A tryptophan juts from a helix of the target, a type II toxin-antitoxin RelE/ParE family toxin from a Terriglobia bacterium, with a phenylalanine beside it and acidic side chains nearby. The starting design was an 80-residue minibinder that met this surface with its third and fourth helices. Every structure and outcome here comes from prediction, not from measured binding.

Target sequence: MSRYSVSPQAVDDLFEIWRLIARDDEEVADRVESEFYELFDTLGRMPGLGHQRSDLTRNKVLFFPLYSYLIVYQPGVNPIRIVTIIHGRRNVKRVLKERL

Starting binder: SRFLRKLREAIEEVAEDFDLDEDSRDQLLDVADAAARSDENDRFAKRLFRLVFEFAHERGVSALTAAEYSRRFRKIFFRR

Backbone model:
């Protein structure tokens, strides 16, 4: 049984991340994608592992970094829900207003 | 076309592995048909991936299995 679910937005985000990396190296892109899924499983086992960021949002989500990306997930549901994945160089607060 | 044949073959495997009903299978095949008439790979790939993850969730198939199929579909889209 999966310890996490992936929202439609997060499916798009994972594809965009894969697409960007794959321009340079498809094998690296596949490995990075696998690391995301491994981390999602870890977060499902330990939902409290992420951090609150009240400076970014009032919604009940936690944040966990992987490379230059921020994973945004809901820890209070079972299985946990991966809501979106945002590149840290973007205006994260603005992006979250559109996605939460 | 070679692209459409490969995509349909992979979709039939998804339909079998996920035990999809005819309507769900046909939705995936419809995306494949539309993709074959377009050069907008990213748009149709995303549409297909959202459906695959949705159907996996509905059928109790793991997100990791959905991801494995999505990786296979990406190779078909981006090597045509």
């Amino acid at each position: 049984m999966s310890r996490y679910s992936v929202s439609p937005q997060a499916v798009d985000d994972l594809f965009e991340i894969w697409r960007l990396i794959a321009r340079d190296d498809e094998e690296v892109a596949d490995r990075v994608e696998s690391e995301f899924y491994e981390l999602f499983d870890t977060l499902g086992r330990m939902p409290g592992l992420g951090h609150q960021r009240s400076d970014l949002t009032r919604n009940k989500v936690l944040f966990f970094p992987l490379y230059s990306y921020l994973i945004v997930y809901q820890p209070g549901v079972n299985p946990i829900r991966i809501v979106t994945i945002i590149h840290g160089r973007r205006n994260v607060k603005r992006v979250l207003k559109e996605r939460l | 076309s070679r692209f459409l044949r490969k995509l349909r073959e992979a979709i039939e495997e998804v339909a079998e592995d996920f035990d999809l009903d005819e309507d769900s299978r046909d939705q995936l095949l419809d995306v494949a048909d539309a993709a074959a008439r377009s050069d907008e790979n990213d748009r149709f790939a995303k549409r297909l991936f959202r459906l695959v993850f949705e159907f996996a969730h509905e059928r109790g198939v793991s997100a990791l299995t959905a991801a494995e199929y999505s990786r296979r579909f990406r190779k078909i889209f981006f090597r045509r």

The first round put isoleucine in place of the binder's Ala45, which touched target Phe15, and valine in place of Arg50, which lay against target Pro8 and formed a salt bridge with Asp12. Predicted binding was much weaker, and both edits were dropped. Ile45 still met Phe15, but Val50 had no lasting partner. The lost charge pair is a plausible cause, though neither edit was tested alone.

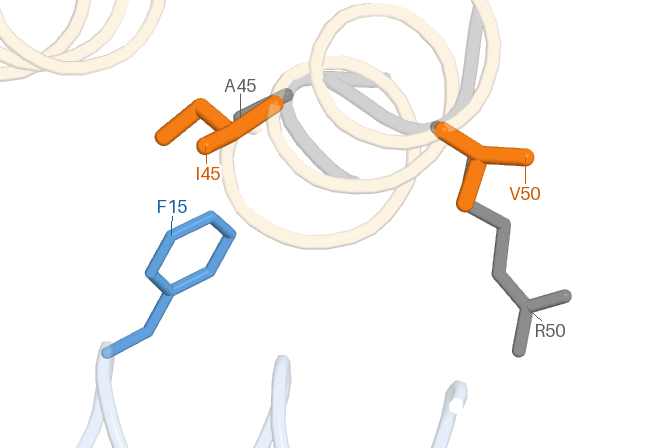
Valine in place of Arg50 and isoleucine in place of Ala45 near target Phe15, with the old binder overlaid on the new pose, old side chains gray, new ones orange and target residues blue. Throughout, dashed lines are the polar contacts of just the one model drawn; the text follows the consensus of the predictions, so the two can differ.

Next came glycine in place of Leu64, which rested on target Tyr37. This came out ahead in the prediction and became the best design so far. Gly64 only grazed target Tyr4 and Tyr37, while binder Ala63 reached Tyr37 and binder Lys75 reached Trp18. Removing the leucine may have let the helix settle differently.

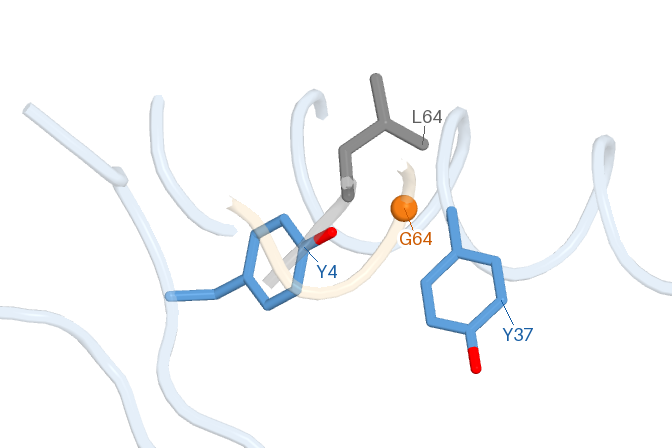
Glycine in place of Leu64, with target Tyr4 and Tyr37.

Round three tried alanine in place of Lys46, which touched target Asp12 and Phe15 and paired with Glu16. A large predicted loss followed, so lysine stayed. Alanine kept only the Phe15 contact, and a methyl group was probably too short to cover this patch.

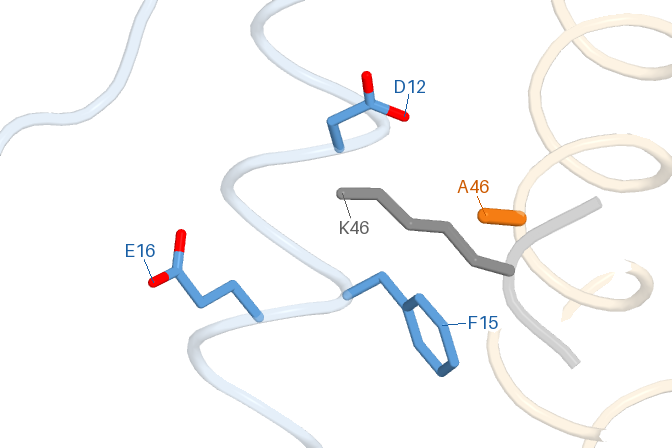
Alanine in place of Lys46, with target Asp12, Phe15 and Glu16.

Isoleucine in place of Arg74 came together with asparagine in place of Phe78. The arginine had lain against target Phe15 and Trp18 and paired with Glu33, and the phenylalanine had touched target Trp18 and Arg19. The pair fell far behind in the prediction and was discarded. Ile74 kept the aromatic contacts without the salt bridge, and Asn78 merely brushed target Trp18 and Glu26. Either change could have been responsible.

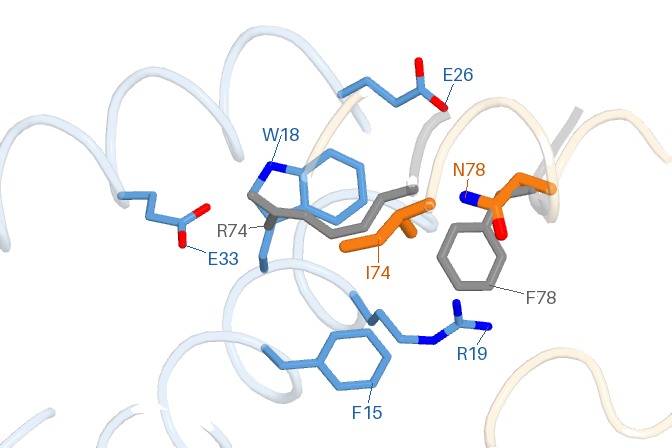
Isoleucine in place of Arg74 and asparagine in place of Phe78, with target Phe15, Trp18, Arg19, Glu26 and Glu33.

Round five put asparagine in place of Arg71, which formed salt bridges with target Asp30 and Glu33 and hydrogen bonds to Ser34 and the Asp30 backbone. The edit was expected to hurt and was not kept. Asn71 offered just a hydrogen bond to Asp30, suggesting that a short, neutral amide could not span the acidic patch.

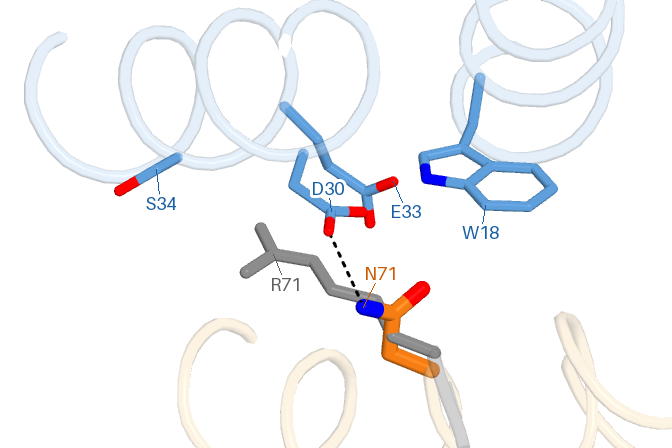
Asparagine in place of Arg71, with target Asp30, Glu33 and Ser34.

Arginine in place of Phe78 replaced the ring that leaned on target Trp18 and Arg19. Predicted binding was stronger, and the edit was carried forward. Arg78 ran along target Trp18, Ala22 and Glu26, hydrogen bonding to the Ala22 backbone and pairing with Glu26. Its long chain apparently preserved some packing while delivering a positive charge to an acidic neighbor.

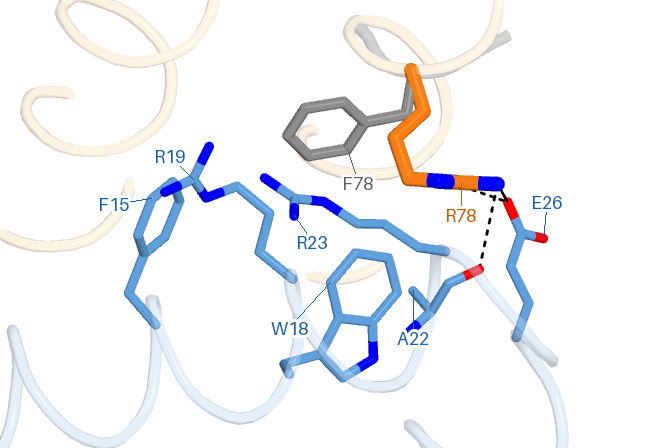
Arginine in place of Phe78, with target Trp18, Arg19, Ala22 and Glu26.

Round seven combined asparagine in place of Phe49, which sat against target Val11 and Phe15, with leucine in place of Lys75, which touched target Trp18 and Glu26 and paired with Asp30. The predicted loss was large, and neither was kept. Asn49 held only Phe15, and Leu75 made no consistent contact. Hydrophobic cover and a salt bridge disappeared together, so their costs could not be separated.

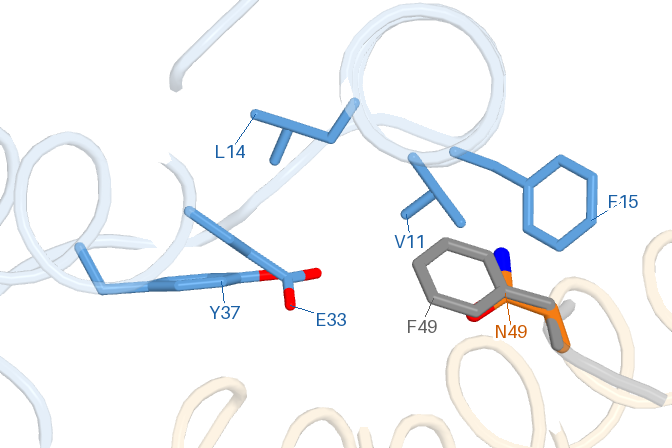
Asparagine in place of Phe49, with target Val11, Leu14 and Phe15.

Glutamate in place of Asp17 altered a position on the binder's first helix that had no stable contact with the target. The prediction was essentially unchanged, and aspartate stayed. Glutamate found no partner either, as might be expected away from the interface.

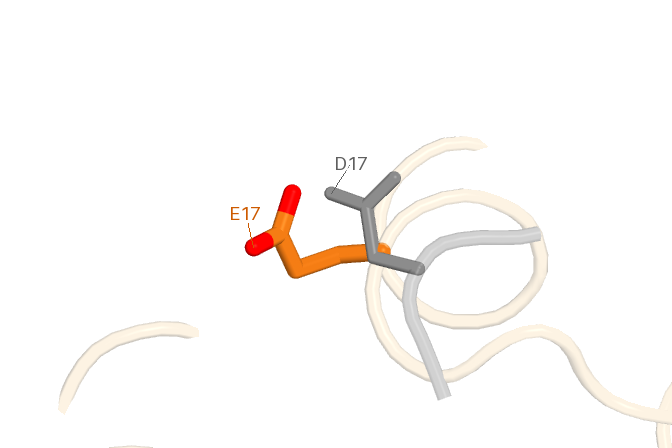
Glutamate in place of Asp17, with no target residue near enough to draw.

Round nine tried lysine in place of Arg71, the binder's link to target Asp30, Glu33 and Ser34. It came out far behind in the prediction and was rejected. Lys71 retained only the hydrogen bond to Ser34, and the binder shifted on the target. Charge alone seemed insufficient, perhaps because arginine's broad guanidinium group can engage several partners more readily than lysine's amine.

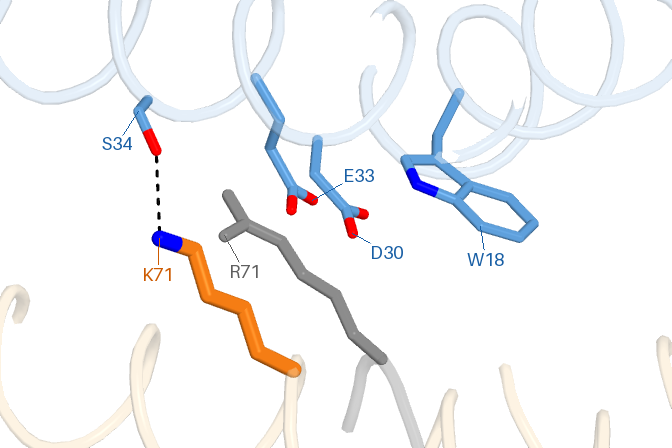
Lysine in place of Arg71, with target Asp30, Glu33 and Ser34.

Then came tryptophan in place of Asp42, which formed a salt bridge with target Arg19. Predicted binding held about level, leaving the best design so far unchanged. Trp42 lay against target Phe15 and Arg19, so new packing may have offset the missing charge pair.

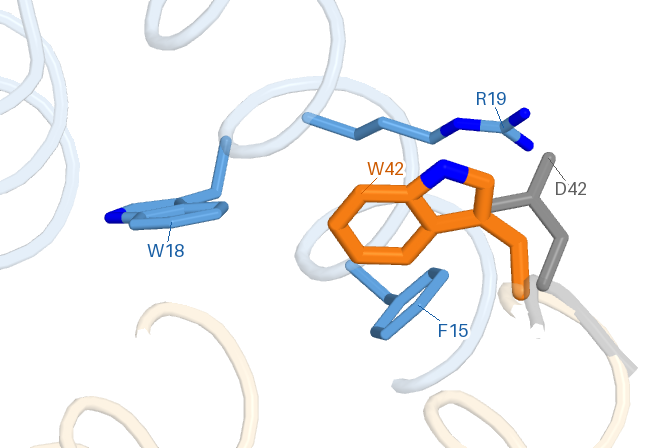
Tryptophan in place of Asp42, with target Phe15, Trp18 and Arg19.

Round eleven put arginine in place of Lys75, which contacted target Trp18, Glu26 and Asp30, and asparagine in place of Arg79, which paired with Glu26. Predicted binding was weaker, and both were set aside. Arg75 formed salt bridges with Glu26 and Asp30 but left Trp18, while Asn79 lost touch with the target. Either loss might have outweighed the new pairing.

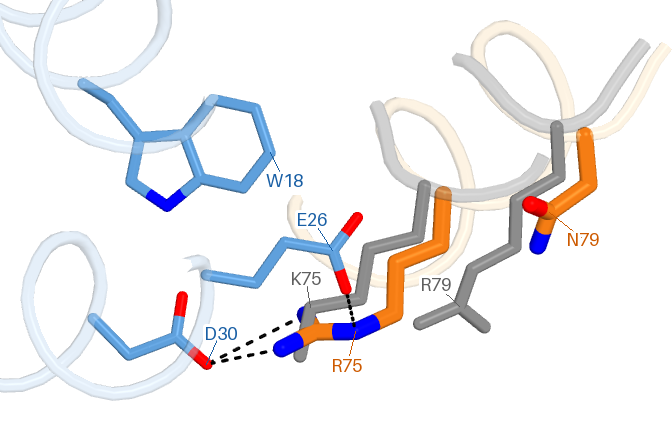
Arginine in place of Lys75 and asparagine in place of Arg79, with target Trp18, Glu26 and Asp30.

Proline in place of Arg71 again changed the residue bonded to target Asp30, Glu33 and Ser34. This was expected to hurt badly, and arginine remained. Pro71 had no lasting contact, and the binder moved. Besides removing the polar network, proline may have distorted the helix, since it lacks a backbone amide hydrogen.

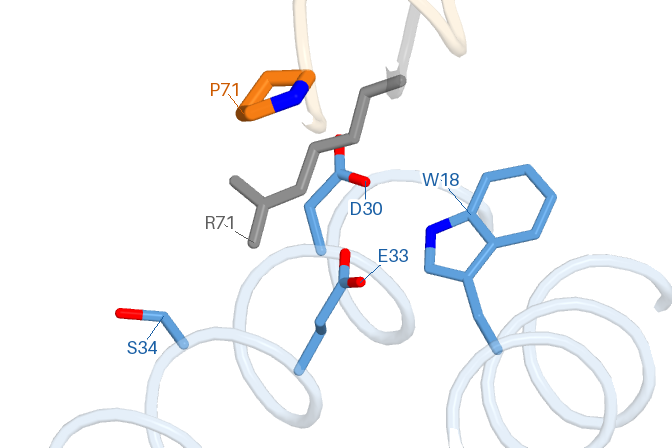
Proline in place of Arg71, with target Asp30, Glu33 and Ser34.

Round thirteen tried phenylalanine in place of Gly64, which made only glancing contact with target Tyr4 and Tyr37. The prediction hardly moved, and glycine was retained. The ring settled against target Ser34 and Tyr37, so there appeared to be room for bulk but little reward for it.

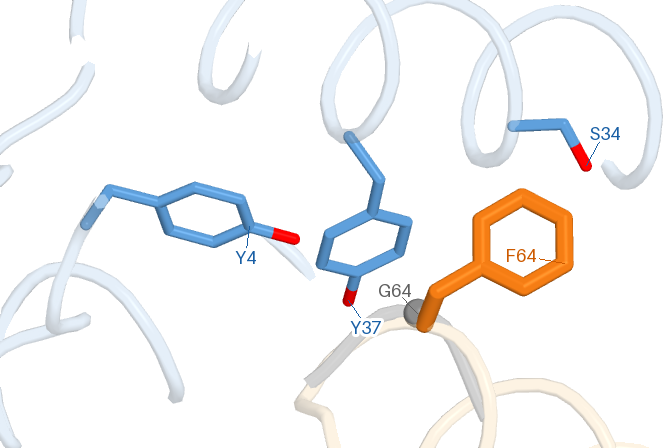
Phenylalanine in place of Gly64, with target Tyr4, Ser34 and Tyr37.

Methionine in place of Gly64 followed, beside the same target tyrosines. It too tied in the prediction and was not adopted. Met64 touched target Tyr37 and Glu38. Since these large residues matched glycine, size alone could not account for leucine's poorer showing, and the contacts left it unexplained.

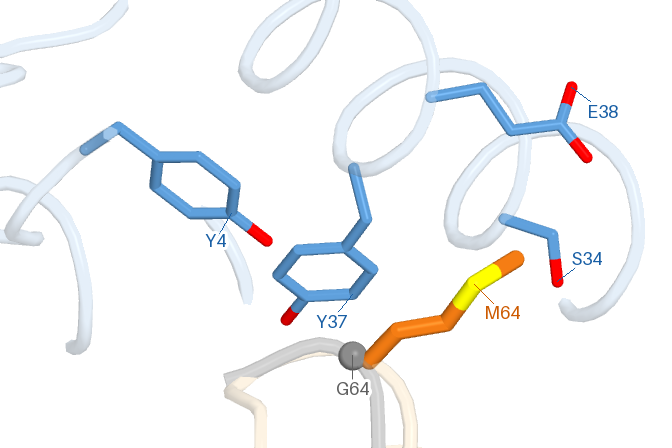
Methionine in place of Gly64, with target Tyr4, Tyr37 and Glu38.

Round fifteen joined leucine in place of Lys46, which touched target Phe15 and paired with Glu16, to histidine in place of Phe53, which rested on target Val11 and Tyr37. The result was a predicted gain, and both entered the best design so far. Leu46 kept Phe15, while His53 kept Val11 and hydrogen bonded to Tyr37. The binder's Gly64 backbone gained a hydrogen bond to target Tyr4, although binder Asp42 and Arg71 lost their salt bridges to Arg19 and Asp30, respectively. Better seating against the tyrosines may have helped, but neither edit could be credited alone.

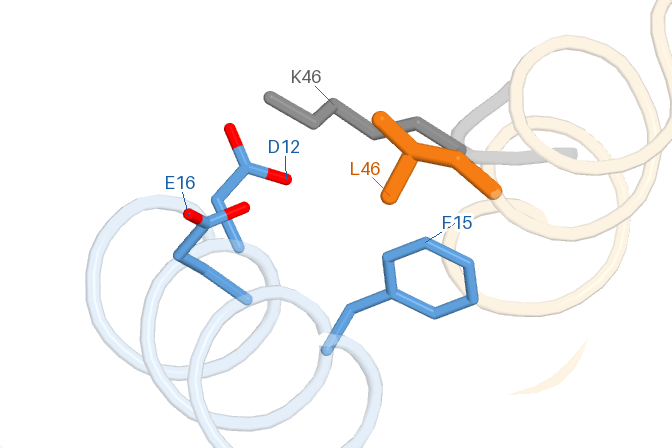
Leucine in place of Lys46, with target Asp12, Phe15 and Glu16.

Valine in place of Ala67 enlarged a side chain facing target Tyr37. Predicted binding was far weaker, so alanine stayed. Val67 still touched Tyr37, but the backbone hydrogen bond to target Tyr4 vanished, as did binder Ala63's contact with target Val6. The branched side chain may have propped this end of the helix away.

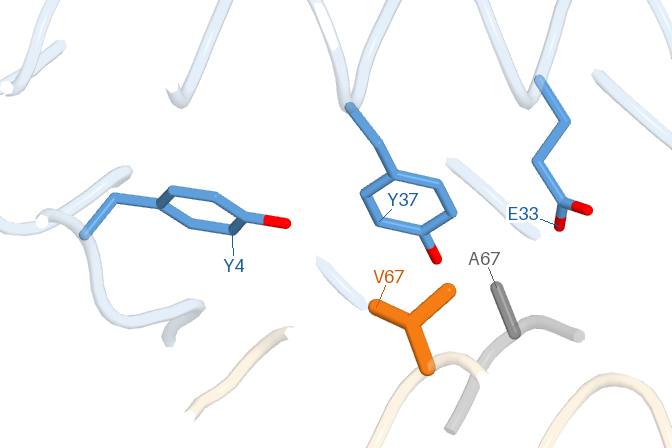
Valine in place of Ala67, with target Tyr4, Glu33 and Tyr37.

Round seventeen put isoleucine in place of Leu46, which leaned on target Phe15. It brought a large predicted loss and was dropped. Ile46 touched target Val11, Asp12 and Phe15, yet binder Ala45 lost Phe15 and binder Phe49 lost Val11 and Leu14. Branching next to the backbone probably disturbed the neighbors' packing.

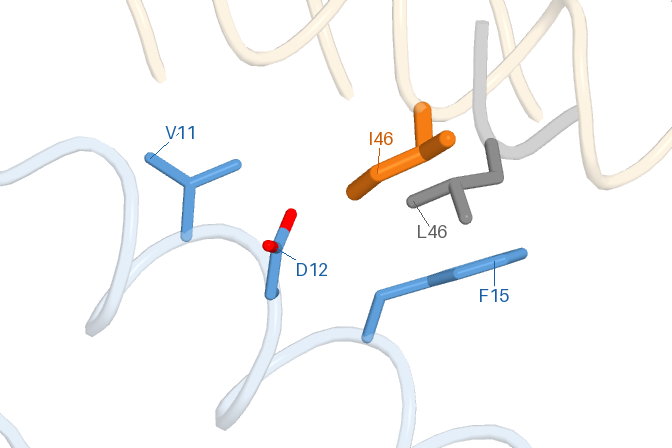
Isoleucine in place of Leu46, with target Val11, Asp12 and Phe15.

Tyrosine in place of Leu46 changed the same contact with target Phe15. The design fell well behind in the prediction, and leucine was kept. Tyr46 held Phe15 and hydrogen bonded to target Asp12, but binder Asp42, Ala45 and Phe49 lost contact with Arg19, Phe15 and Leu14, respectively. The ring may have been too bulky for the helix to lie close.

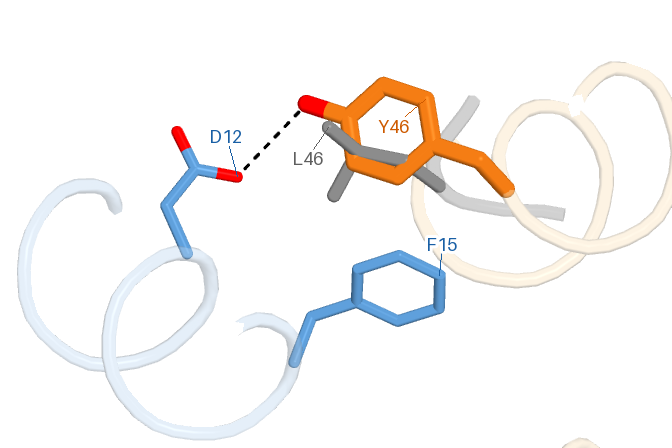
Tyrosine in place of Leu46, with target Asp12 and Phe15.

Round nineteen tried tyrosine in place of Arg78, which lay against target Glu26 in a salt bridge. Predicted binding weakened, and arginine stayed. Tyr78 turned to target Trp18 and Arg19, much as phenylalanine had. Although binder Arg79 picked up Glu26, a charged side chain again seemed to suit position 78 better than an aromatic one.

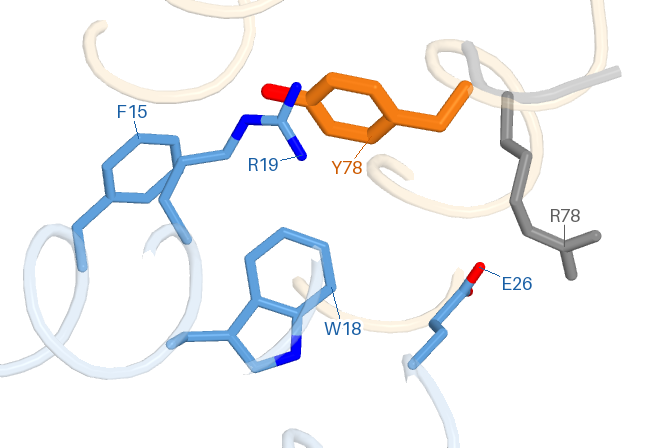
Tyrosine in place of Arg78, with target Trp18, Arg19 and Glu26.

The best design overall carried leucine in place of Lys46, histidine in place of Phe53, glycine in place of Leu64 and arginine in place of Phe78. It came out far ahead of the start in the prediction, with a confidently modelled interface.

Final binder: SRFLRKLREAIEEVAEDFDLDEDSRDQLLDVADAAARSDENDRFALRLFRLVHEFAHERGVSAGTAAEYSRRFRKIFRRR

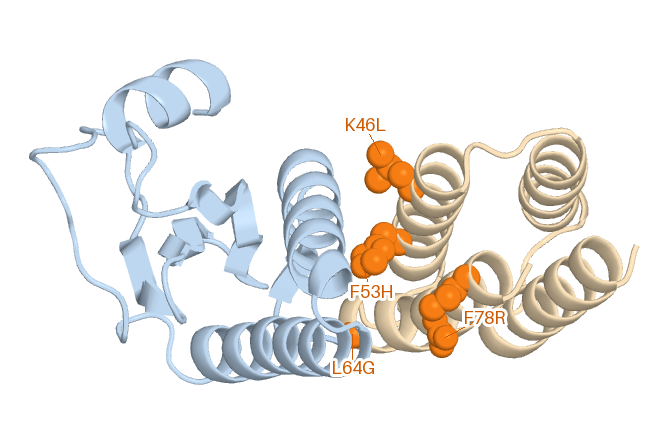
The whole final complex, with the target pale blue, the binder pale orange and the side chains that differ from the start as orange spheres.

Against target Val11, Leu14 and Phe15, the predictions favored a close hydrophobic fit from binder Ala45, Leu46 and Phe49, flanked by Arg50 pairing with target Asp12. Around target Tyr4 and Tyr37, the favored design placed small residues at binder positions 63 and 67 and a hydrogen-bonding histidine at 53, which was tested only alongside Leu46. Along target Trp18, Glu26, Asp30 and Glu33, the predictions favored binder arginines at 71 and 78 and, on less direct evidence, at 74.

They argued against replacing Arg71, even with lysine, and against valine at 67, alanine, isoleucine or tyrosine at 46, leucine at 64, and phenylalanine or tyrosine at 78. Binder positions 17 and 42 tolerated the edits tried, as 64 tolerated phenylalanine and methionine. Extra contacts at an edited position did not ensure a predicted gain, particularly when neighboring residues lost theirs.